# Changing an antibody Fv against a rhodanese domain-containing protein

The target is a rhodanese domain-containing protein from unclassified Candidatus Epulonipiscium.

Target sequence: MNYNEGELDISLEDMYKLEHTSYILLDIRSSISFNLSNIEGSINIPKDKIDNRINELLKDKLIIVYCTIGIFAKDVTKKLRKHGYEASNLTNGYSGWLVKKFKE

Starting VH and VL, each numbered sequentially from its first residue: VH: QVQLVQSGAEVKKPGSSVKVSCKASGGNFRYMRISWVRQAPGQGLEWMGSILIVVRLGNYAQKFQGRVTITADESTSTAYMELSSLRSEDTAVYYCARIRNYAFRHWGQGTLVTVSS VL: DIQMTQSPSSVSASVGDRVTITCRASQGIKKYLNWYQQKPGKAPKLLIYAASNLESGVPSRFSGSGSGTDFTLTISSLQPEDFATYYCQQSYNDRTFGQGTKVEIK

All structures and binding outcomes here come from computational prediction, and none is measured.

Design 1. The VH G58A variant is predicted to keep the binding strength of the starting design. In CDR-H2, Gly58 forms a main-chain hydrogen bond with the backbone of target Asn4, whereas Ala58 packs against that residue. The new packing may make up for the lost bond, and the change is not kept.

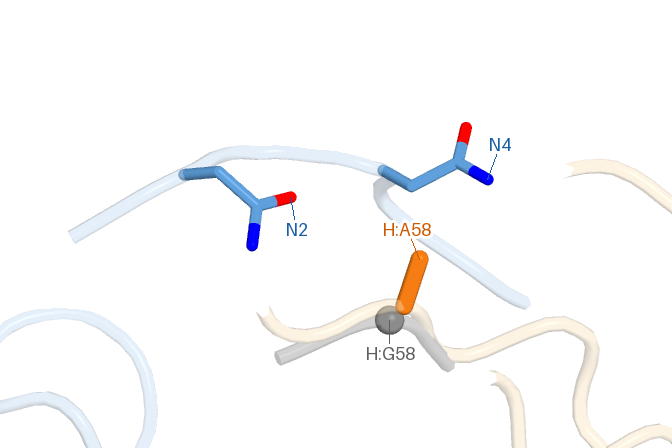
VH G58A near target Asn2 and Asn4, with the old side chain in gray, the new one in orange and target residues in blue. In every panel, a dashed line is a polar contact in that particular model; a bond that most other predictions lack is treated as absent in the text.

Design 2. The predicted effect of VL N93E on binding is detrimental. Asn93 in CDR-L3 packs against target Lys59. A glutamate might be expected to pair with that lysine, but Glu93 only grazes it. VL Arg95 gains a salt bridge to target Asp60, apparently too little to offset the lost packing and the possible cost of an unpaired charge. Asn93 stays.

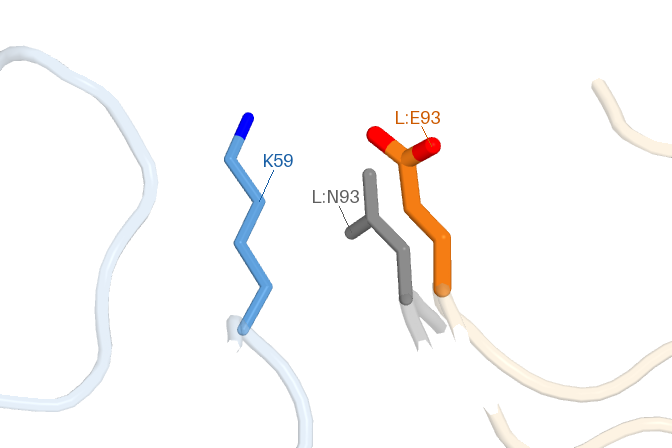
VL N93E beside target Lys59.

Design 3. With VL D94Y in place, predicted binding rises. Asp94 in CDR-L3 has no stable contact with the target, while Tyr94 packs against target Lys59. An aromatic ring is a good partner for the long hydrocarbon stem of a lysine, which probably explains the gain. VH Asn59 also picks up a hydrogen bond to target Glu86, although VL Asn93 loses its packing on Lys59 and VL Arg95 its hydrogen bond to the target Asp60 backbone. This becomes the best design so far.

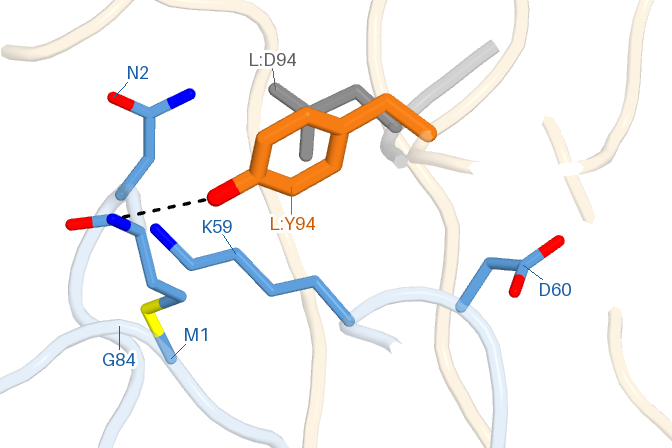
VL D94Y among target Met1, Asn2, Lys59, Asp60 and Gly84.

Design 4. If VH V55T/R100Y goes ahead, the best design so far is expected to be outperformed as a binder. In CDR-H2, Val55 packs on target Ile10 and makes a backbone hydrogen bond with target Glu7; the similarly shaped but polar Thr55 rests against target Leu62 instead. In CDR-H3, Arg100 hardly reaches target Glu19 despite their opposite charges, whereas Tyr100 packs against it. VH Arg33 gains a hydrogen bond to the target Ser22 backbone, and VH Asn59 stops packing on target Glu86. Neither change is tested alone, so the credit belongs to the pair, and both are carried forward.

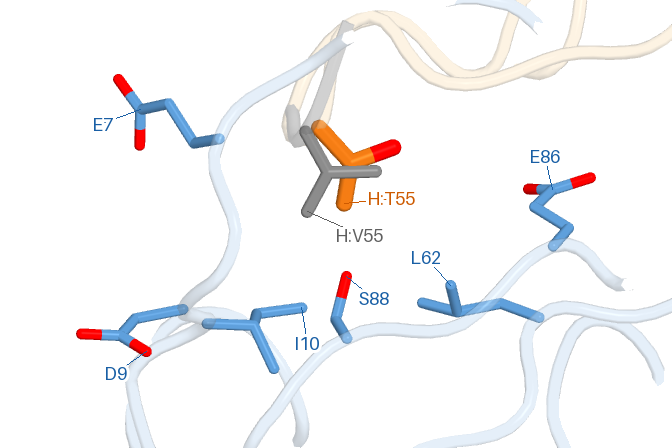
VH V55T with target Glu7, Asp9, Ile10, Leu62, Glu86 and Ser88.

Design 5. The model says VL S91A leaves the strength of the interface about level with the best design so far. Ser91 in CDR-L3 only brushes target Asp60, and Ala91 makes no lasting contact. VH Tyr102 also loses its hydrogen bond to target Lys61. Neither that bond nor the serine hydroxyl seems essential here, but nothing is gained and Ser91 stays.

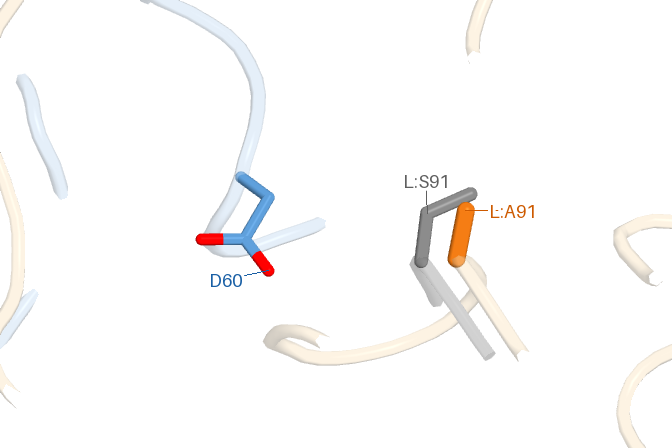
VL S91A near target Asp60.

Design 6. The VH L57T/G58A variant, set against the best design so far, is a weaker predicted binder. Leu57 in CDR-H2 packs against target Arg81 and Glu86. The shorter Thr57 keeps Glu86 and hydrogen-bonds to it, but gives up Arg81. Gly58, by now only loosely touching the target, becomes an alanine that packs on target Asn4 and bonds to its backbone. VH Val54 gains packing on target Leu18, and VL Asn93 a hydrogen bond to the target Lys59 backbone. With so much gained, the contacts do not readily explain the decline. Both changes are dropped.

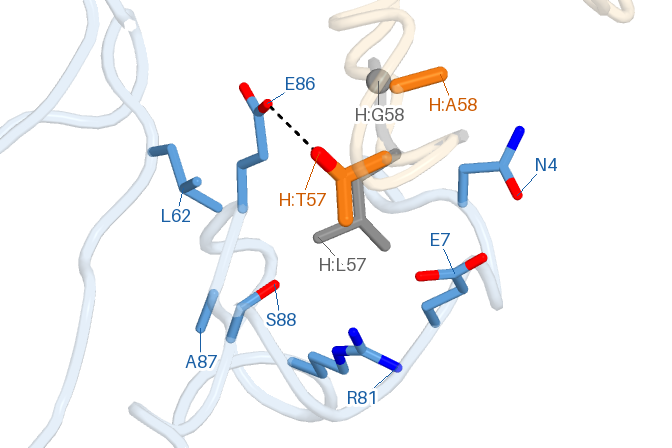
VH L57T/G58A with target Asn4, Glu7, Leu62, Arg81, Glu86, Ala87 and Ser88.

Design 7. On its own, VH G58A is predicted to hold the binding strength of the best design so far. Gly58 skims target Asn2, Tyr3, Asn4 and Glu86, and Ala58 is just as loosely placed against the first three. The alanine alone therefore does not account for the decline in design 6. Gly58 is retained.

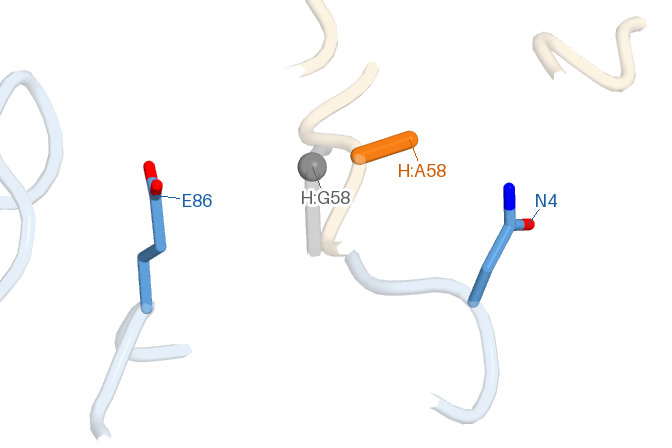
VH G58A near target Asn4 and Glu86.

Design 8. The computed effect of VH Y31F/L57T on binding is neutral. Tyr31 in CDR-H1 packs against target Asp14, Lys17 and Leu18 and hydrogen-bonds to Asp14. Phe31 lacks the hydroxyl for that bond but keeps all the packing. Thr57 again trades target Arg81 for a hydrogen bond to Glu86, this time also packing on target Asn4, and VH Thr55 gains contact with target Ile10. The ring at position 31 appears to matter more than its hydroxyl, though the two changes could be offsetting each other. Neither is kept.

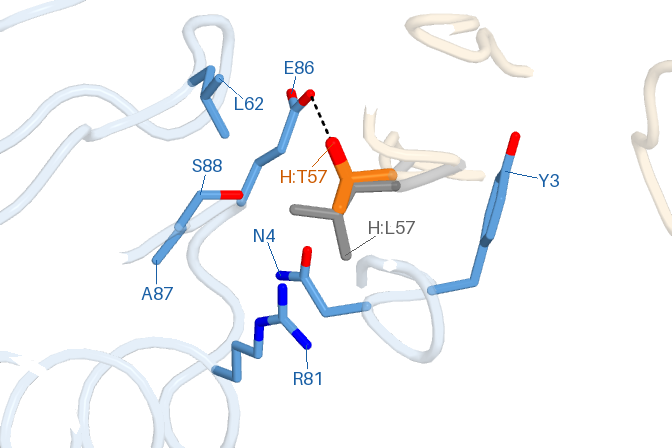
VH L57T with target Tyr3, Asn4, Leu62, Arg81, Glu86, Ala87 and Ser88.

Design 9. With VH R30L/L57F in place, modelled binding falls. Arg30 in CDR-H1 forms a salt bridge with target Asp14, while the uncharged Leu30 finds no steady partner. Phe57 preserves the leucine's packing on target Arg81 and Glu86 and adds target Tyr3. VH Asn59 loses a hydrogen bond to the target Lys59 backbone. The missing salt bridge is a plausible cause, but the bulkier Phe57 cannot be ruled out. The pair is set aside.

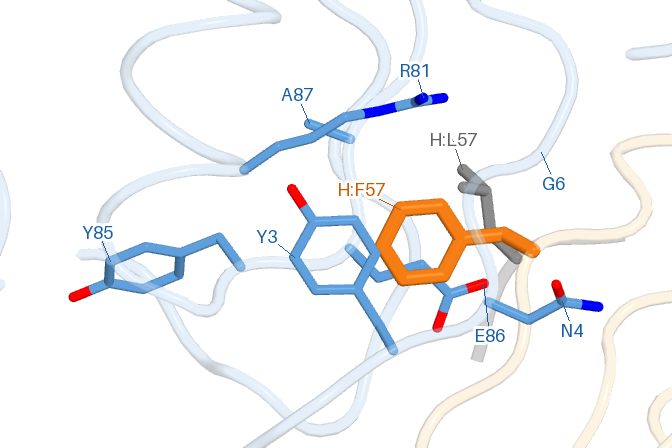
VH L57F with target Tyr3, Asn4, Gly6, Arg81, Tyr85, Glu86 and Ala87.

Design 10. If VH N59Y/VL R95Q goes ahead, the best design so far is expected to remain by far the better binder. VH Asn59 in CDR-H2 hydrogen-bonds to the target Lys59 backbone; the larger tyrosine instead bonds to the target Tyr85 backbone and packs on Tyr85 and Glu86. In CDR-L3, the salt bridge from Arg95 to target Asp60 becomes a hydrogen bond from the neutral Gln95. Both changes loosen the hold on the target's Lys59–Asp60 loop, which may explain the large loss, though their shares cannot be separated. Neither is carried forward.

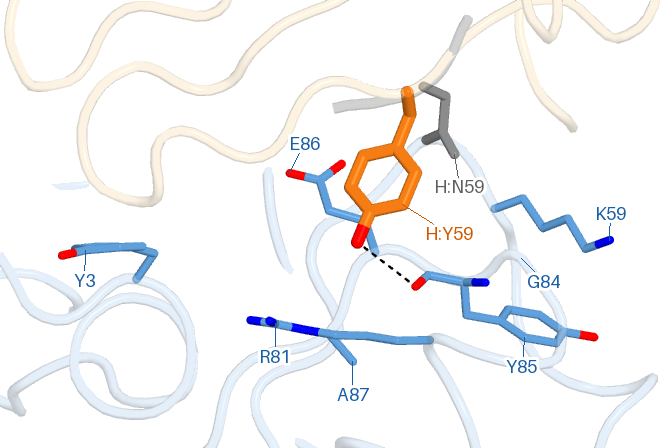
VH N59Y with target Tyr3, Lys59, Arg81, Gly84, Tyr85, Glu86 and Ala87.

Design 11. The model says VH Y31E/Y102N greatly weakens the interface compared with the best design so far. Glu31 still packs on target Lys17 but loses the tyrosine's contacts with Asp14 and Leu18. In CDR-H3, Tyr102 packs on target Thr21 and Lys61 and hydrogen-bonds to Lys61, and Asn102 retains only the hydrogen bond. Two aromatic rings go at once, so this design cannot show which loss matters. Both changes are discarded.

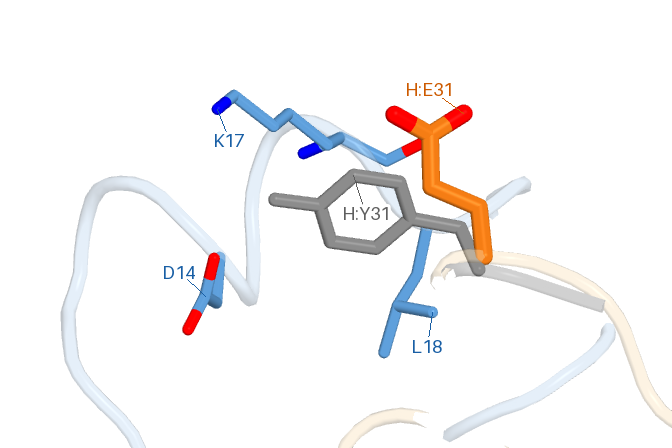
VH Y31E with target Asp14, Lys17 and Leu18.

Design 12. The VH Y31D variant, set against the best design so far, is predicted to be a much weaker binder. Like the glutamate, Asp31 packs only on target Lys17, giving up Leu18 and both the packing and the hydrogen bond at Asp14. A single change at this position is thus enough for a large loss. An acid probably fails because it cannot cover this helical patch as a ring does, and it brings negative charge toward target Asp14. Tyr31 stays.

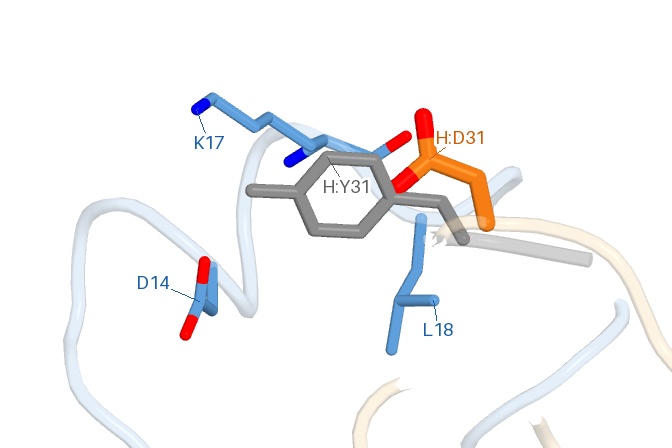
VH Y31D with target Asp14, Lys17 and Leu18.

Design 13. The VH G58D variant is computed to match the strength of the best design so far. The glycine's faint contacts with target Asn2, Tyr3, Asn4 and Glu86 give way to an equally faint one with target Met1, and VH Asn59 loses its hydrogen bond to the target Lys59 backbone. Unlike position 31, position 58 tolerates an acid, presumably because its side chain is scarcely engaged. The change is not adopted.

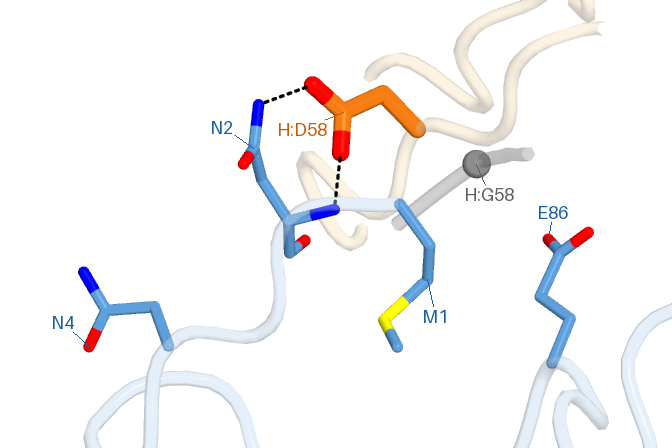
VH G58D with target Met1, Asn2, Asn4 and Glu86.

Design 14. The predicted effect of VH Y102D on binding is favorable. In place of the tyrosine's packing and hydrogen bond, Asp102 forms a salt bridge with target Lys61 and a backbone hydrogen bond to target Thr21. Target Asp60 also gains a salt bridge from VH Arg33, packing from framework VH Trp47 and a hydrogen bond from VH Ser50. VH Arg33 and Asn59 lose their bonds to the backbones of target Ser22 and Lys59, respectively. The new charge pair and the closer fit around Asp60 likely outweigh the lost ring, which suggests that position 31 drove much of the loss in design 11. This becomes the best design so far.

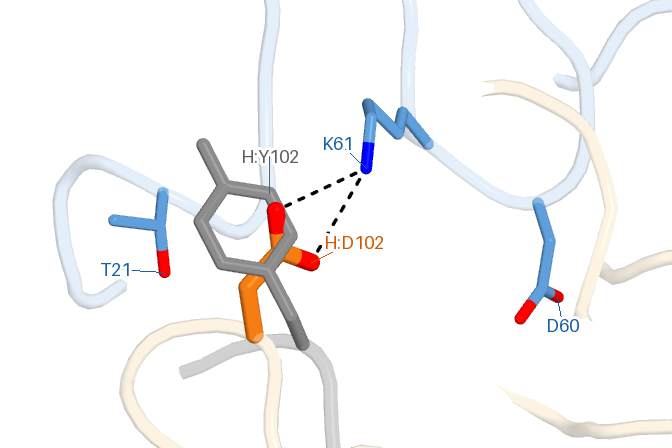
VH Y102D with target Thr21, Asp60 and Lys61.

Design 15. With VH G58A added to the best design so far, predicted binding stays level. Gly58 lightly touches target Met1, Tyr3 and Glu86, and Ala58 only Met1. VH Asn59 exchanges its packing on target Lys59 and its bond to the Asp60 backbone for other hydrogen bonds to Asp60 and Glu86. VL Tyr32 gains packing on target Leu58, while VH Ser50 loses a backbone hydrogen bond to target Tyr3. These shifts appear to cancel, and Gly58 stays.

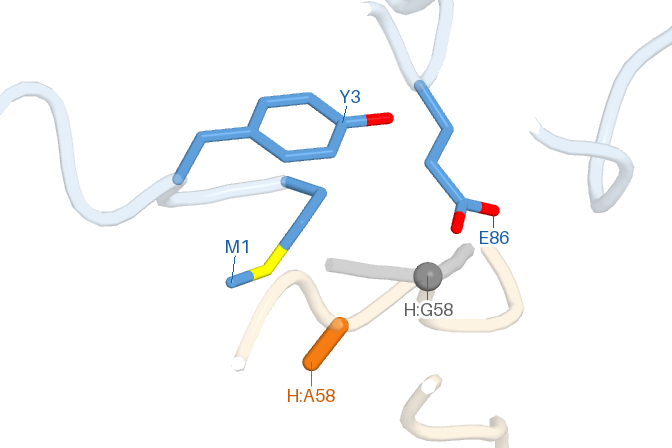
VH G58A with target Met1, Tyr3 and Glu86.

The best design overall is design 14, which carries VH V55T/R100Y/Y102D and VL D94Y. It is predicted to bind far better than the starting design, and its interface is modelled with confidence.

Final sequences: VH: QVQLVQSGAEVKKPGSSVKVSCKASGGNFRYMRISWVRQAPGQGLEWMGSILIVTRLGNYAQKFQGRVTITADESTSTAYMELSSLRSEDTAVYYCARIYNDAFRHWGQGTLVTVSS VL: DIQMTQSPSSVSASVGDRVTITCRASQGIKKYLNWYQQKPGKAPKLLIYAASNLESGVPSRFSGSGSGTDFTLTISSLQPEDFATYYCQQSYNYRTFGQGTKVEIK

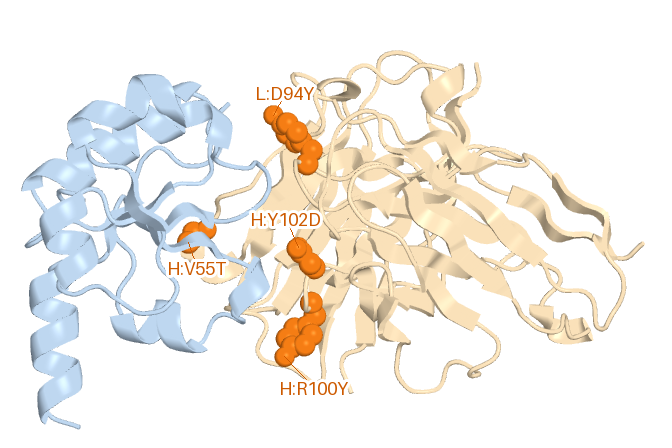
The whole final complex, with the target in pale blue, the binder in pale orange and the side chains that differ from the start as orange spheres.

The predictions favor a binder that grips the target's Lys59–Asp60–Lys61 loop with a partner suited to each residue: an aromatic ring at VL 94 against Lys59, arginines at VL 95 and VH 33 for Asp60, and an aspartate at VH 102 for Lys61. On the target's Asp14–Lys17–Leu18 patch, they favor an aromatic ring at VH 31, with VH Arg30 paired to Asp14. VH Thr55 against target Leu62 and VH Tyr100 against target Glu19 are favored as a pair. VH 58 tolerates glycine, alanine or aspartate, and no replacement tried for VH Leu57 comes with a gain.

The clearest thing to avoid is an acid at VH 31. The predictions also disfavor glutamate at VL 93, and the combined changes that remove VH Arg30 or replace VH Asn59 and VL Arg95. A nearby lysine is not reason enough to add an acid: among these designs, one improves predicted binding only where the modelled salt bridge actually forms.